# Side-chain swaps in a minibinder for a DUF2007 domain-containing protein

The target was a bacterial DUF2007 domain-containing protein.

Target sequence: MREDCMWTVVYIAANRAQAEMLKNLLSSEGILANTRPAGVSMLGDGLYEVLVLESEADEAHAILCEQALK

Starting minibinder sequence: MSKKEVIAKLIEILAKIIKEIIEKLREAVEEGDEEEIKAYVSILMNAKQMFGKLVRELGEDVTEEYISKYNEIQYLFIEVVKKIRELEEKLKQ

Backbone model:
Amino acid sequence: MREDCMWTVVYIAANRAQAEMLKNLLSSEGILANTRPAGVSMLGDGLYEVLVLESEADEAHAILCEQALK
Amino acid sequence: MSKKEVIAKLIEILAKIIKEIIEKLREAVEEGDEEEIKAYVSILMNAKQMFGKLVRELGEDVTEEYISKYNEIQYLFIEVVKKIRELEEKLKQ
Repeated sequence: MREDCMWTVVYIAANRAQAEMLKNLLSSEGILANTRPAGVSMLGDGLYEVLVLESEADEAHAILCEQALK
Repeated sequence: MSKKEVIAKLIEILAKIIKEIIEKLREAVEEGDEEEIKAYVSILMNAKQMFGKLVRELGEDVTEEYISKYNEIQYLFIEVVKKIRELEEKLKQ
């Protein structure tokens, strides 16, 4: 119950546009998502994390990986 | 050999290369080699993009095998990014 309120990273997007597209895809599947910059200066400013609630992480992983391959 | 058969072989080769790149990236993180980390992440992101492009060229022939391979790669990358973040935080003190 409480753990489904914790956010976990399910995808590392190459840029902001990709992260927003993936967030919109998850929303269309009924999964609430957040995006944020990865925040690691060694990696530069371009990478974005896509986060979902832990209870939905496995489903989100599958959806995003399938979409990345479509 | 058909175009789709060629693409499938390229995908298998690229999956192996990506896993090797991830292992080299892990080694660079353990050594704290910032320039190597940046270089391997750049190479990895390009390779992941190419993997997706090749699978998309297969179209409706996408199988659970390709999804599973990409999923594994993505999990490995997420874990390495966590280690890179930890390294960066240590260096900042």

All structures and outcomes here were computational predictions, and none was confirmed by experiment.

## The third helix against the target's strands and His61

The first candidate, F77Q, was a better predicted binder than the starting design. Phe77, on the binder's third helix, had rested against the target's Ile12, and glutamine kept that contact. The site evidently did not need an aromatic ring, although the contacts did not reveal why an amide did better. This candidate became the parent, meaning the best design so far and the basis for the next swap.

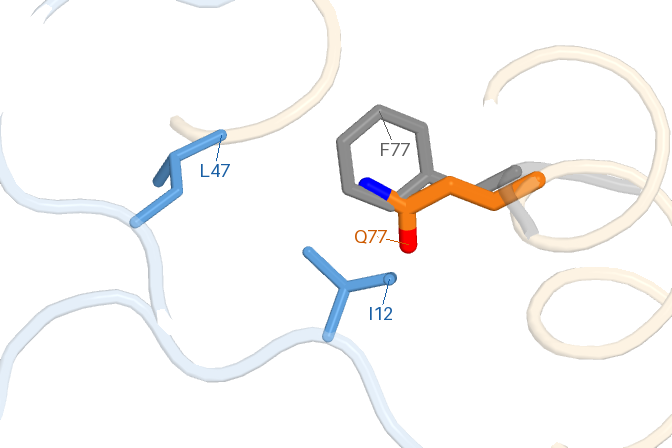
F77Q beside the target's Ile12 and Leu47, with the old side chain in gray, the new one in orange and target residues in blue. Throughout, dashed lines are the polar contacts of just the one model drawn; the discussion ignores those that don't recur across predictions.

N71S was predicted to improve binding and was carried forward. Asn71 had lain against the target's Cys65, whereas serine touched the target's His61 and hydrogen-bonded to it. The binder's Gln74 also gained a hydrogen bond to the backbone of the target's Ile12. The shorter side chain may have let the helix settle where both bonds could form.

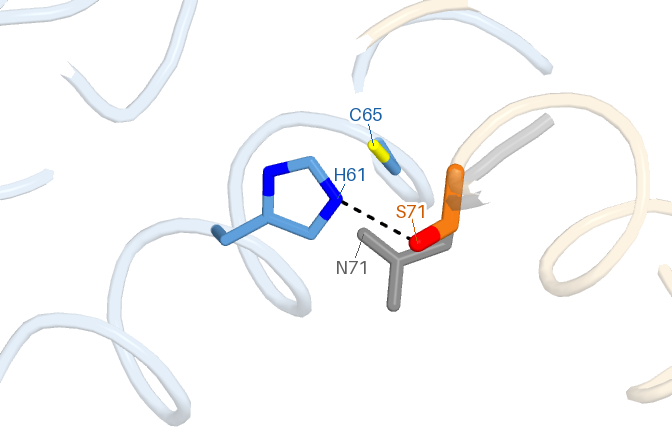
N71S with the target's His61 and Cys65.

The I78V candidate was expected to be a weaker binder, so the parent stayed. Ile78 had covered the target's strand residues Val9, Val10 and Ile12; valine, one carbon smaller, no longer reached Ile12. The binder's Gln74 lost its bond to that residue too. Looser packing on the strand probably outweighed a new hydrogen bond from the binder's Tyr75 to the target's Asp58.

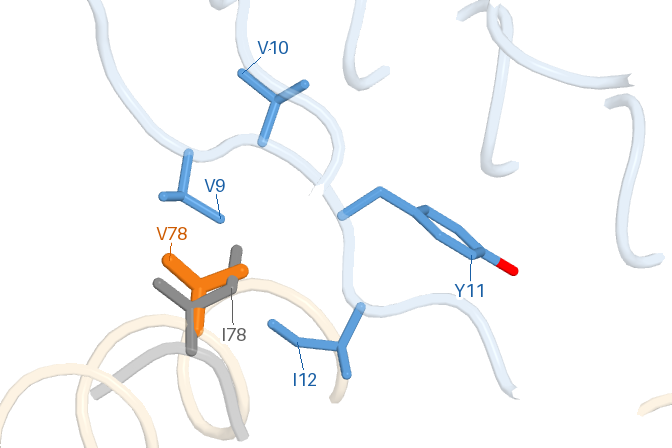
I78V with the target's Val9, Val10, Tyr11 and Ile12.

S71L+Y75K was inferior by the score and was dropped. Leu71 touched the target's His61 and Cys65 but had no hydroxyl to replace serine's hydrogen bond, while Lys75 lay against His61 as tyrosine had. The binder's Gln74 again lost its bond to the target's Ile12. The missing polar contacts were a plausible cause, though neither swap was tested alone.

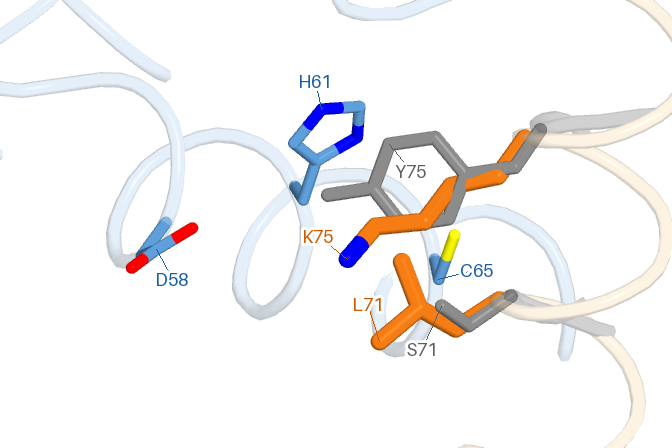
S71L+Y75K with the target's Asp58, His61 and Cys65.

Q77K gave a poorer predicted binder and was also discarded. Lysine still touched the target's Ile12, but the binder's Ser71 stopped packing on His61, and its Gln74 shifted from Cys65 toward His61. A positive charge may have suited this hydrophobic neighbor less well than a neutral amide did.

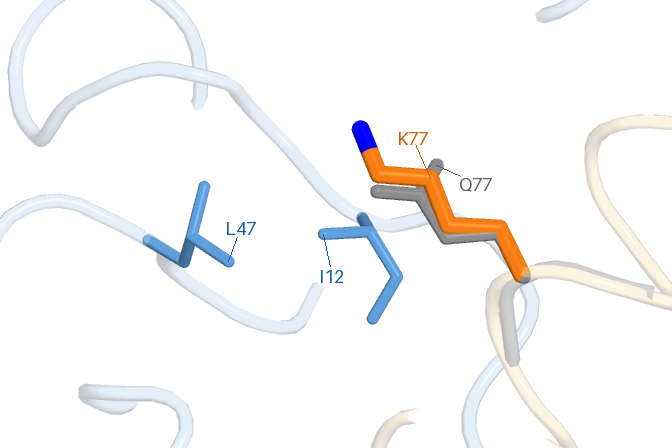
Q77K with the target's Ile12 and Leu47.

## The target's C-terminal helix and the patch around Met42

With R56Y, predicted binding was about the same, and the parent was retained. Arg56, on the binder's second helix, had hydrogen-bonded to the backbone of the target's Ala68 and leaned on its Leu69 and Lys70. Tyrosine lost the bond and only grazed the latter two, suggesting that these contacts at the chain's end contributed little.

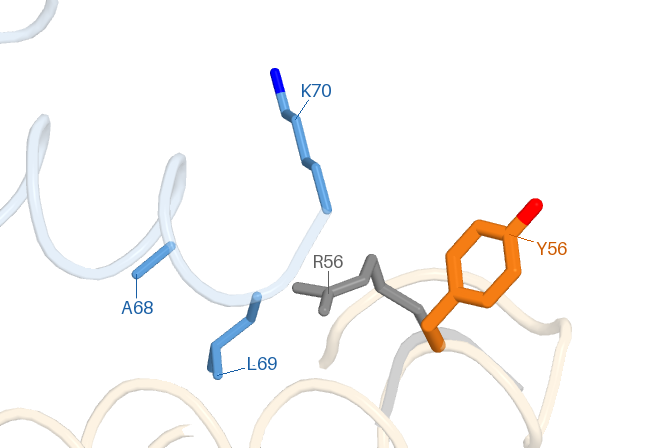
R56Y with the target's Ala68, Leu69 and Lys70.

Y70M+Y75K was level with the parent by the score and was not adopted. The binder's Tyr70 had touched and hydrogen-bonded to the target's Tyr11. Methionine gave that up but kept the packing on Cys65, Ala68 and Leu69, a largely nonpolar surface suited to its flexible chain. Lys75 preserved the contact with the target's His61.

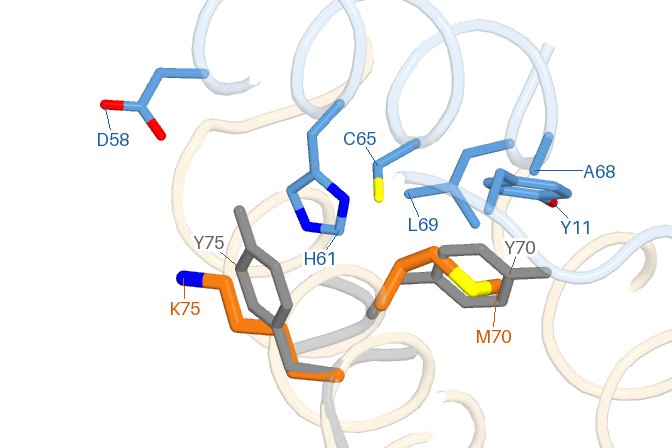
Y70M+Y75K with the target's Tyr11, Asp58, His61, Cys65, Ala68 and Leu69.

E88H had no clear effect on predicted binding, so glutamate stayed. Late in the third helix, Glu88 had hydrogen-bonded to the target's Ser41 and to the backbone of Ser41 and Met42. Histidine kept only a contact with Val40, which the binder's Ile84 ceased to touch. The contacts did not explain why such losses were tolerated.

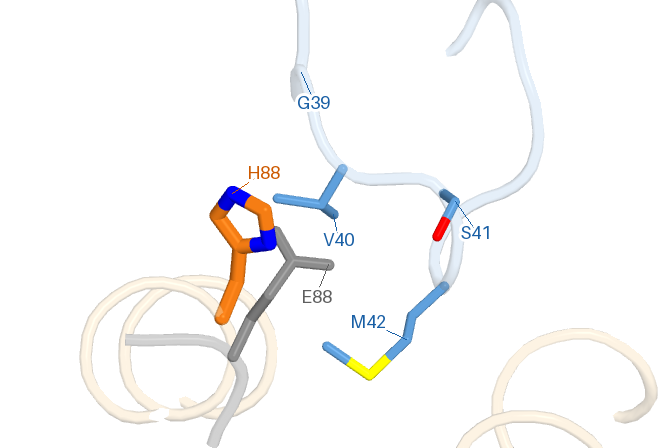
E88H with the target's Gly39, Val40, Ser41 and Met42.

The M1P+I67K candidate was expected to bind about as well as the parent, which remained in place. The binder's first residue made no lasting contact as either methionine or proline. Lys67, on the third helix, rested on the target's Glu66 as isoleucine had, but no salt bridge appeared despite the opposite charges.

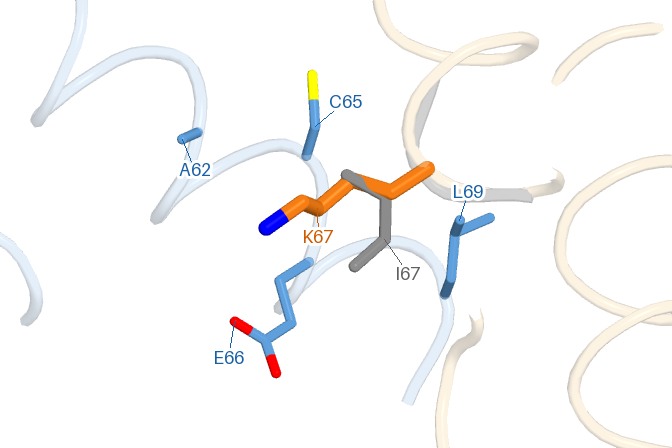
I67K with the target's Ala62, Cys65, Glu66 and Leu69.

V62L left predicted binding essentially unchanged and was not kept. In the loop before the binder's third helix, valine had touched the target's Leu69, and the longer leucine reached Glu66 as well. Extra contact with a charged side chain presumably offered little hydrophobic burial.

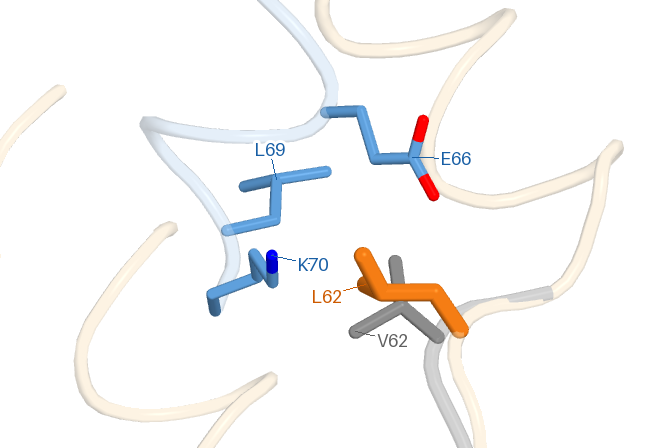
V62L with the target's Glu66, Leu69 and Lys70.

Y75A was neither superior nor inferior by the score, and the parent stood. Replacing the ring with a methyl group left only a glancing contact with the target's His61. The binder's Ser71 stopped packing on that histidine but gained a hydrogen bond to it through the backbone. The ring appeared dispensable.

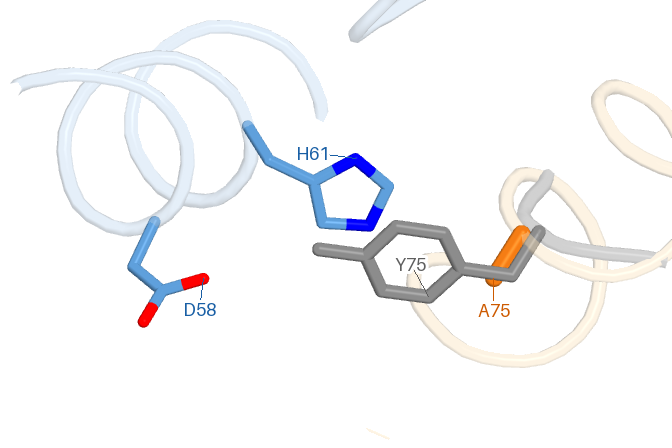
Y75A with the target's Asp58 and His61.

Y70M+I84A was expected to be a stronger binder and became the new parent. The binder's Met70 again kept the target's Cys65, Ala68 and Leu69 while giving up Tyr11. On the same helix, Ile84 had touched the target's Val40 and Met42, whereas alanine touched Met42 and Leu43.

The binder's second helix gained contacts too: Ile37 with the target's Leu43, Lys38 with Gly44, and Lys48 through a hydrogen bond to the Ile12 backbone. Less bulk may have allowed a closer fit. The earlier neutral result for Y70M+Y75K hinted at a role for I84A, but neither swap was isolated.

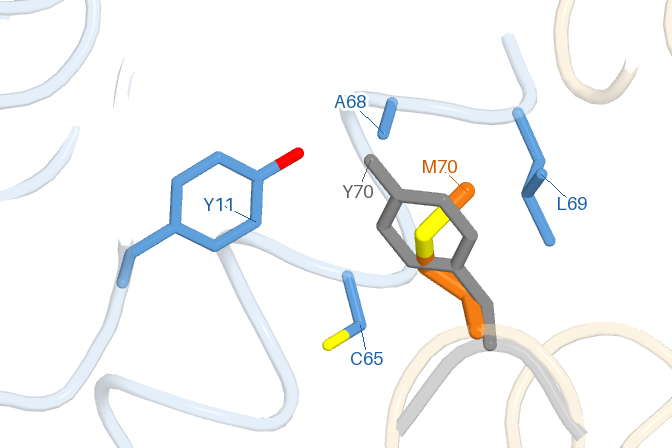
Y70M with the target's Tyr11, Cys65, Ala68 and Leu69.

Y66D+E88Y was predicted to impair binding and was set aside. The binder's position 66 only brushed the target's Leu69, before and after. Tyr88 touched the target's Val40 but made none of glutamate's bonds to Ser41 and Met42. The binder's Ala84 also lost Met42, and its Lys48 lost the bond to Ile12. The contact changes pointed toward position 88, although this pair could not establish that.

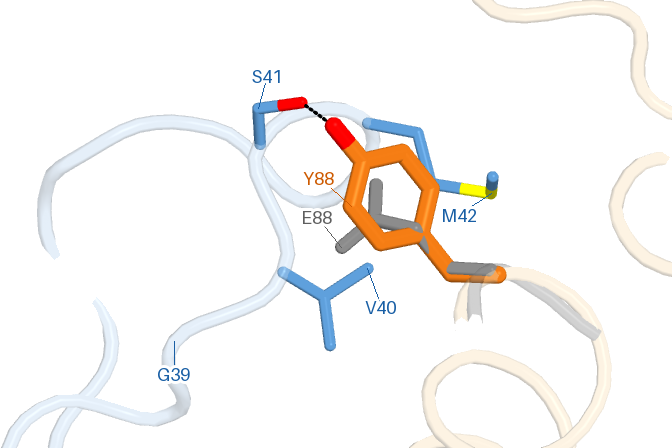
E88Y with the target's Gly39, Val40, Ser41 and Met42.

## The interface around the target's His61, Lys70 and Ser41

Y75S produced a comparable predicted binder and was not retained. Serine scarcely reached the target's His61, and the binder's Ser71 stopped packing there. As with alanine, losing the ring at position 75 seemed to cost little.

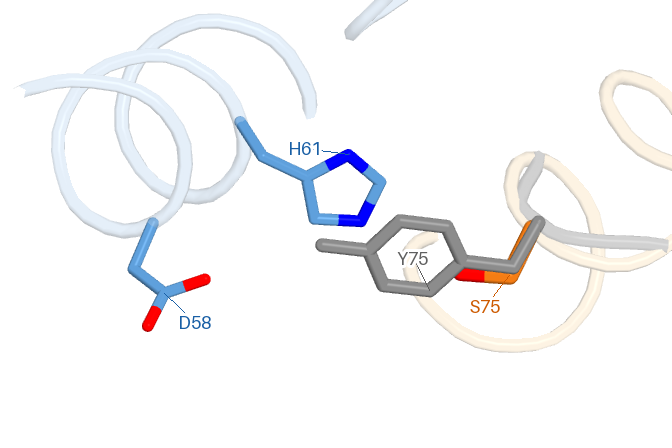
Y75S with the target's Asp58 and His61.

R56Y, made on the Met70 and Ala84 parent, again made no clear difference by the score and was left out. Tyrosine lay against the target's Lys70 but lost arginine's contact with Leu69 and its bond to the Ala68 backbone. That bond had now appeared optional in two backgrounds.

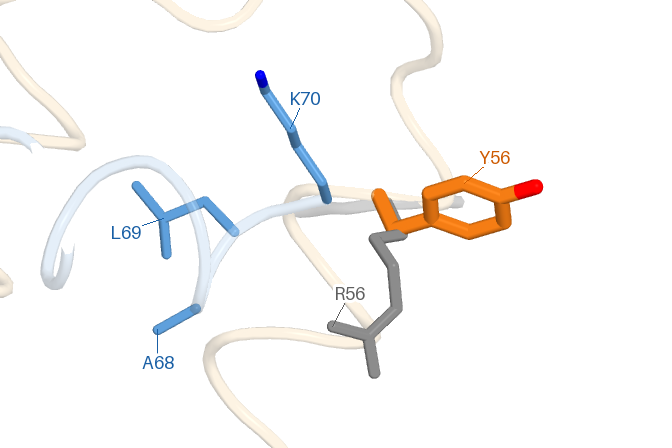
R56Y with the target's Ala68, Leu69 and Lys70.

For K38R+S71E, predicted binding stayed close to that of the parent, which was kept. The binder's Arg38 still touched the target's Gly44 but traded lysine's contact with Met42 for a hydrogen bond to the Ser41 backbone. Glu71 lay against the target's His61, Ala62 and Cys65, with a backbone hydrogen bond to His61. A larger polar residue thus seemed acceptable at 71, unless the swaps offset each other.

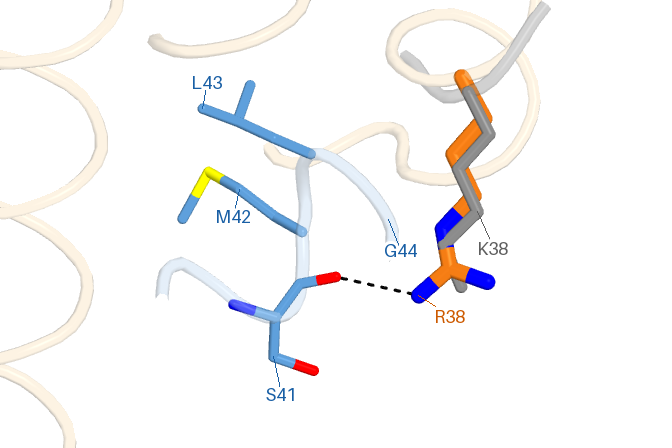
K38R with the target's Ser41, Met42, Leu43 and Gly44.

## The target's Tyr11 strand and its Val40 to Leu43 stretch

Q74I+I78V was a poorer predicted binder and went no further. Ile74 touched the target's Tyr11, His61 and Cys65 but could not reproduce glutamine's hydrogen bonds to Tyr11 and the Ile12 backbone. Val78 reached the target's Val9 through Ile12 this time, and the binder's Lys48 gained a bond to Tyr11, while contacts with Ala68 and Glu66 were lost. Since I78V alone had already been unfavorable, the decline could not be assigned to Q74I.

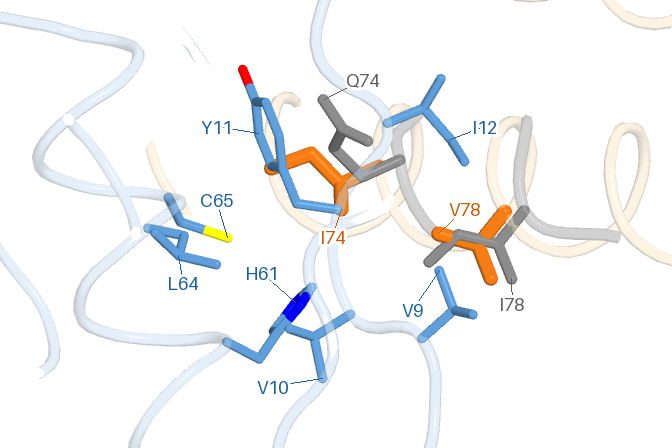
Q74I+I78V with the target's Val9 through Ile12, His61, Leu64 and Cys65.

E88Y by itself was predicted to impair binding, so the parent stayed. Tyrosine made no persistent target contact in place of glutamate's bonds to Ser41 and Met42. The binder's Lys38, Lys48 and Ala84 also lost their respective contacts with Gly44, Ile12 and Met42. Because histidine had been tolerated alongside Ile84, glutamate's bonds may have mattered more once position 84 was small, or tyrosine may simply have fitted worse.

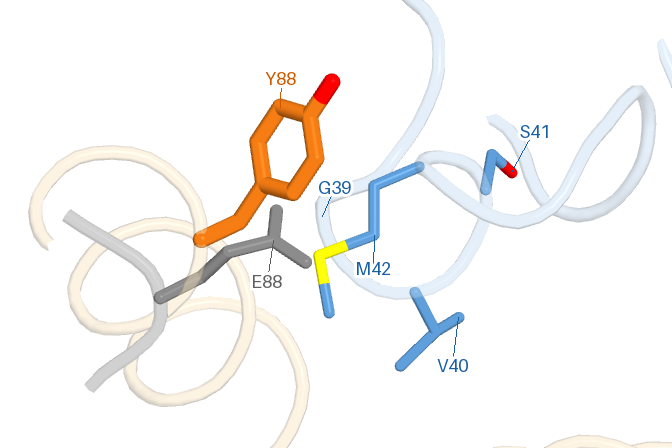
E88Y with the target's Gly39, Val40, Ser41 and Met42.

I37F+E88A was expected to be a weaker binder and was not carried forward. On the binder's second helix, Phe37 kept the target's Leu43 but lost Met42, and Ala88 had no stable contact. The binder's Ala84 and Arg85 also came away from Met42 and Val40, respectively. Either swap could have loosened the grip on this stretch.

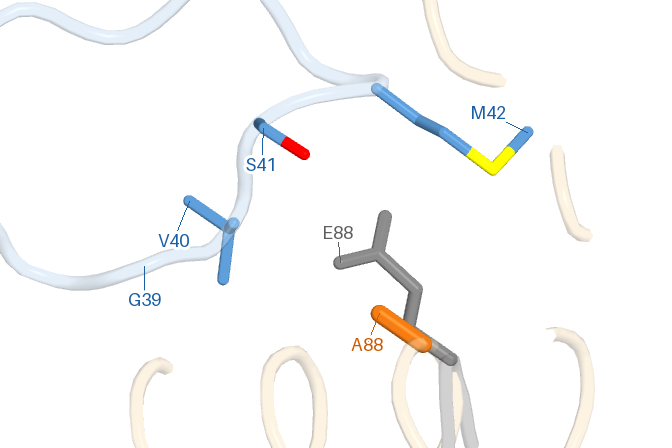
E88A with the target's Gly39, Val40, Ser41 and Met42.

## What the predictions favored at this interface

The best design overall was the Y70M+I84A candidate, which also carried F77Q and N71S. It was a far better predicted binder than the starting design, and its interface was modelled with confidence.

Final minibinder sequence: MSKKEVIAKLIEILAKIIKEIIEKLREAVEEGDEEEIKAYVSILMNAKQMFGKLVRELGEDVTEEYISKMSEIQYLQIEVVKKARELEEKLKQ

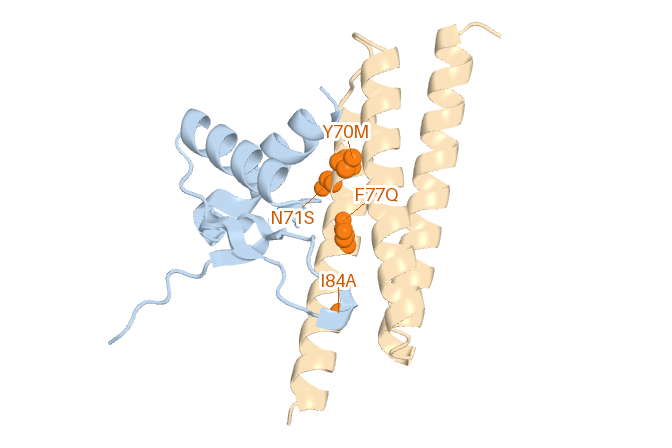
The whole final complex, with the target in pale blue, the binder in pale orange and side chains that differ from the start as orange spheres.

Along the target's strands, the predictions favored isoleucine over valine at binder position 78, and neutral glutamine over phenylalanine or lysine at 77. The binder's Gln74 and Lys48 supplied hydrogen bonds to the Ile12 backbone, though their individual worth was not isolated.

Along the target's C-terminal helix, they favored serine over asparagine at binder position 71, within bonding reach of His61. Nonpolar packing on Leu69 came from the binder's Phe51, Val55 and Met70. Binder positions 56, 62, 67 and 75 tolerated the alternatives tried, with no predicted gain.

Around the target's Met42 and Leu43, the favored arrangement combined the binder's hydrophobic Ile37 and Val81, a small Ala84 (introduced together with Met70) and Glu88, whose carboxylate could accept hydrogen bonds from the target's backbone. The binder's Arg85 formed a salt bridge with the target's Glu49 but was never varied.

The single swaps to avoid, by these predictions, were valine at 78, lysine at 77 and tyrosine at 88. Leucine at 71, isoleucine at 74, phenylalanine at 37, alanine at 88 and aspartate at 66 appeared only in unfavorable pairs, so the evidence against each was less certain.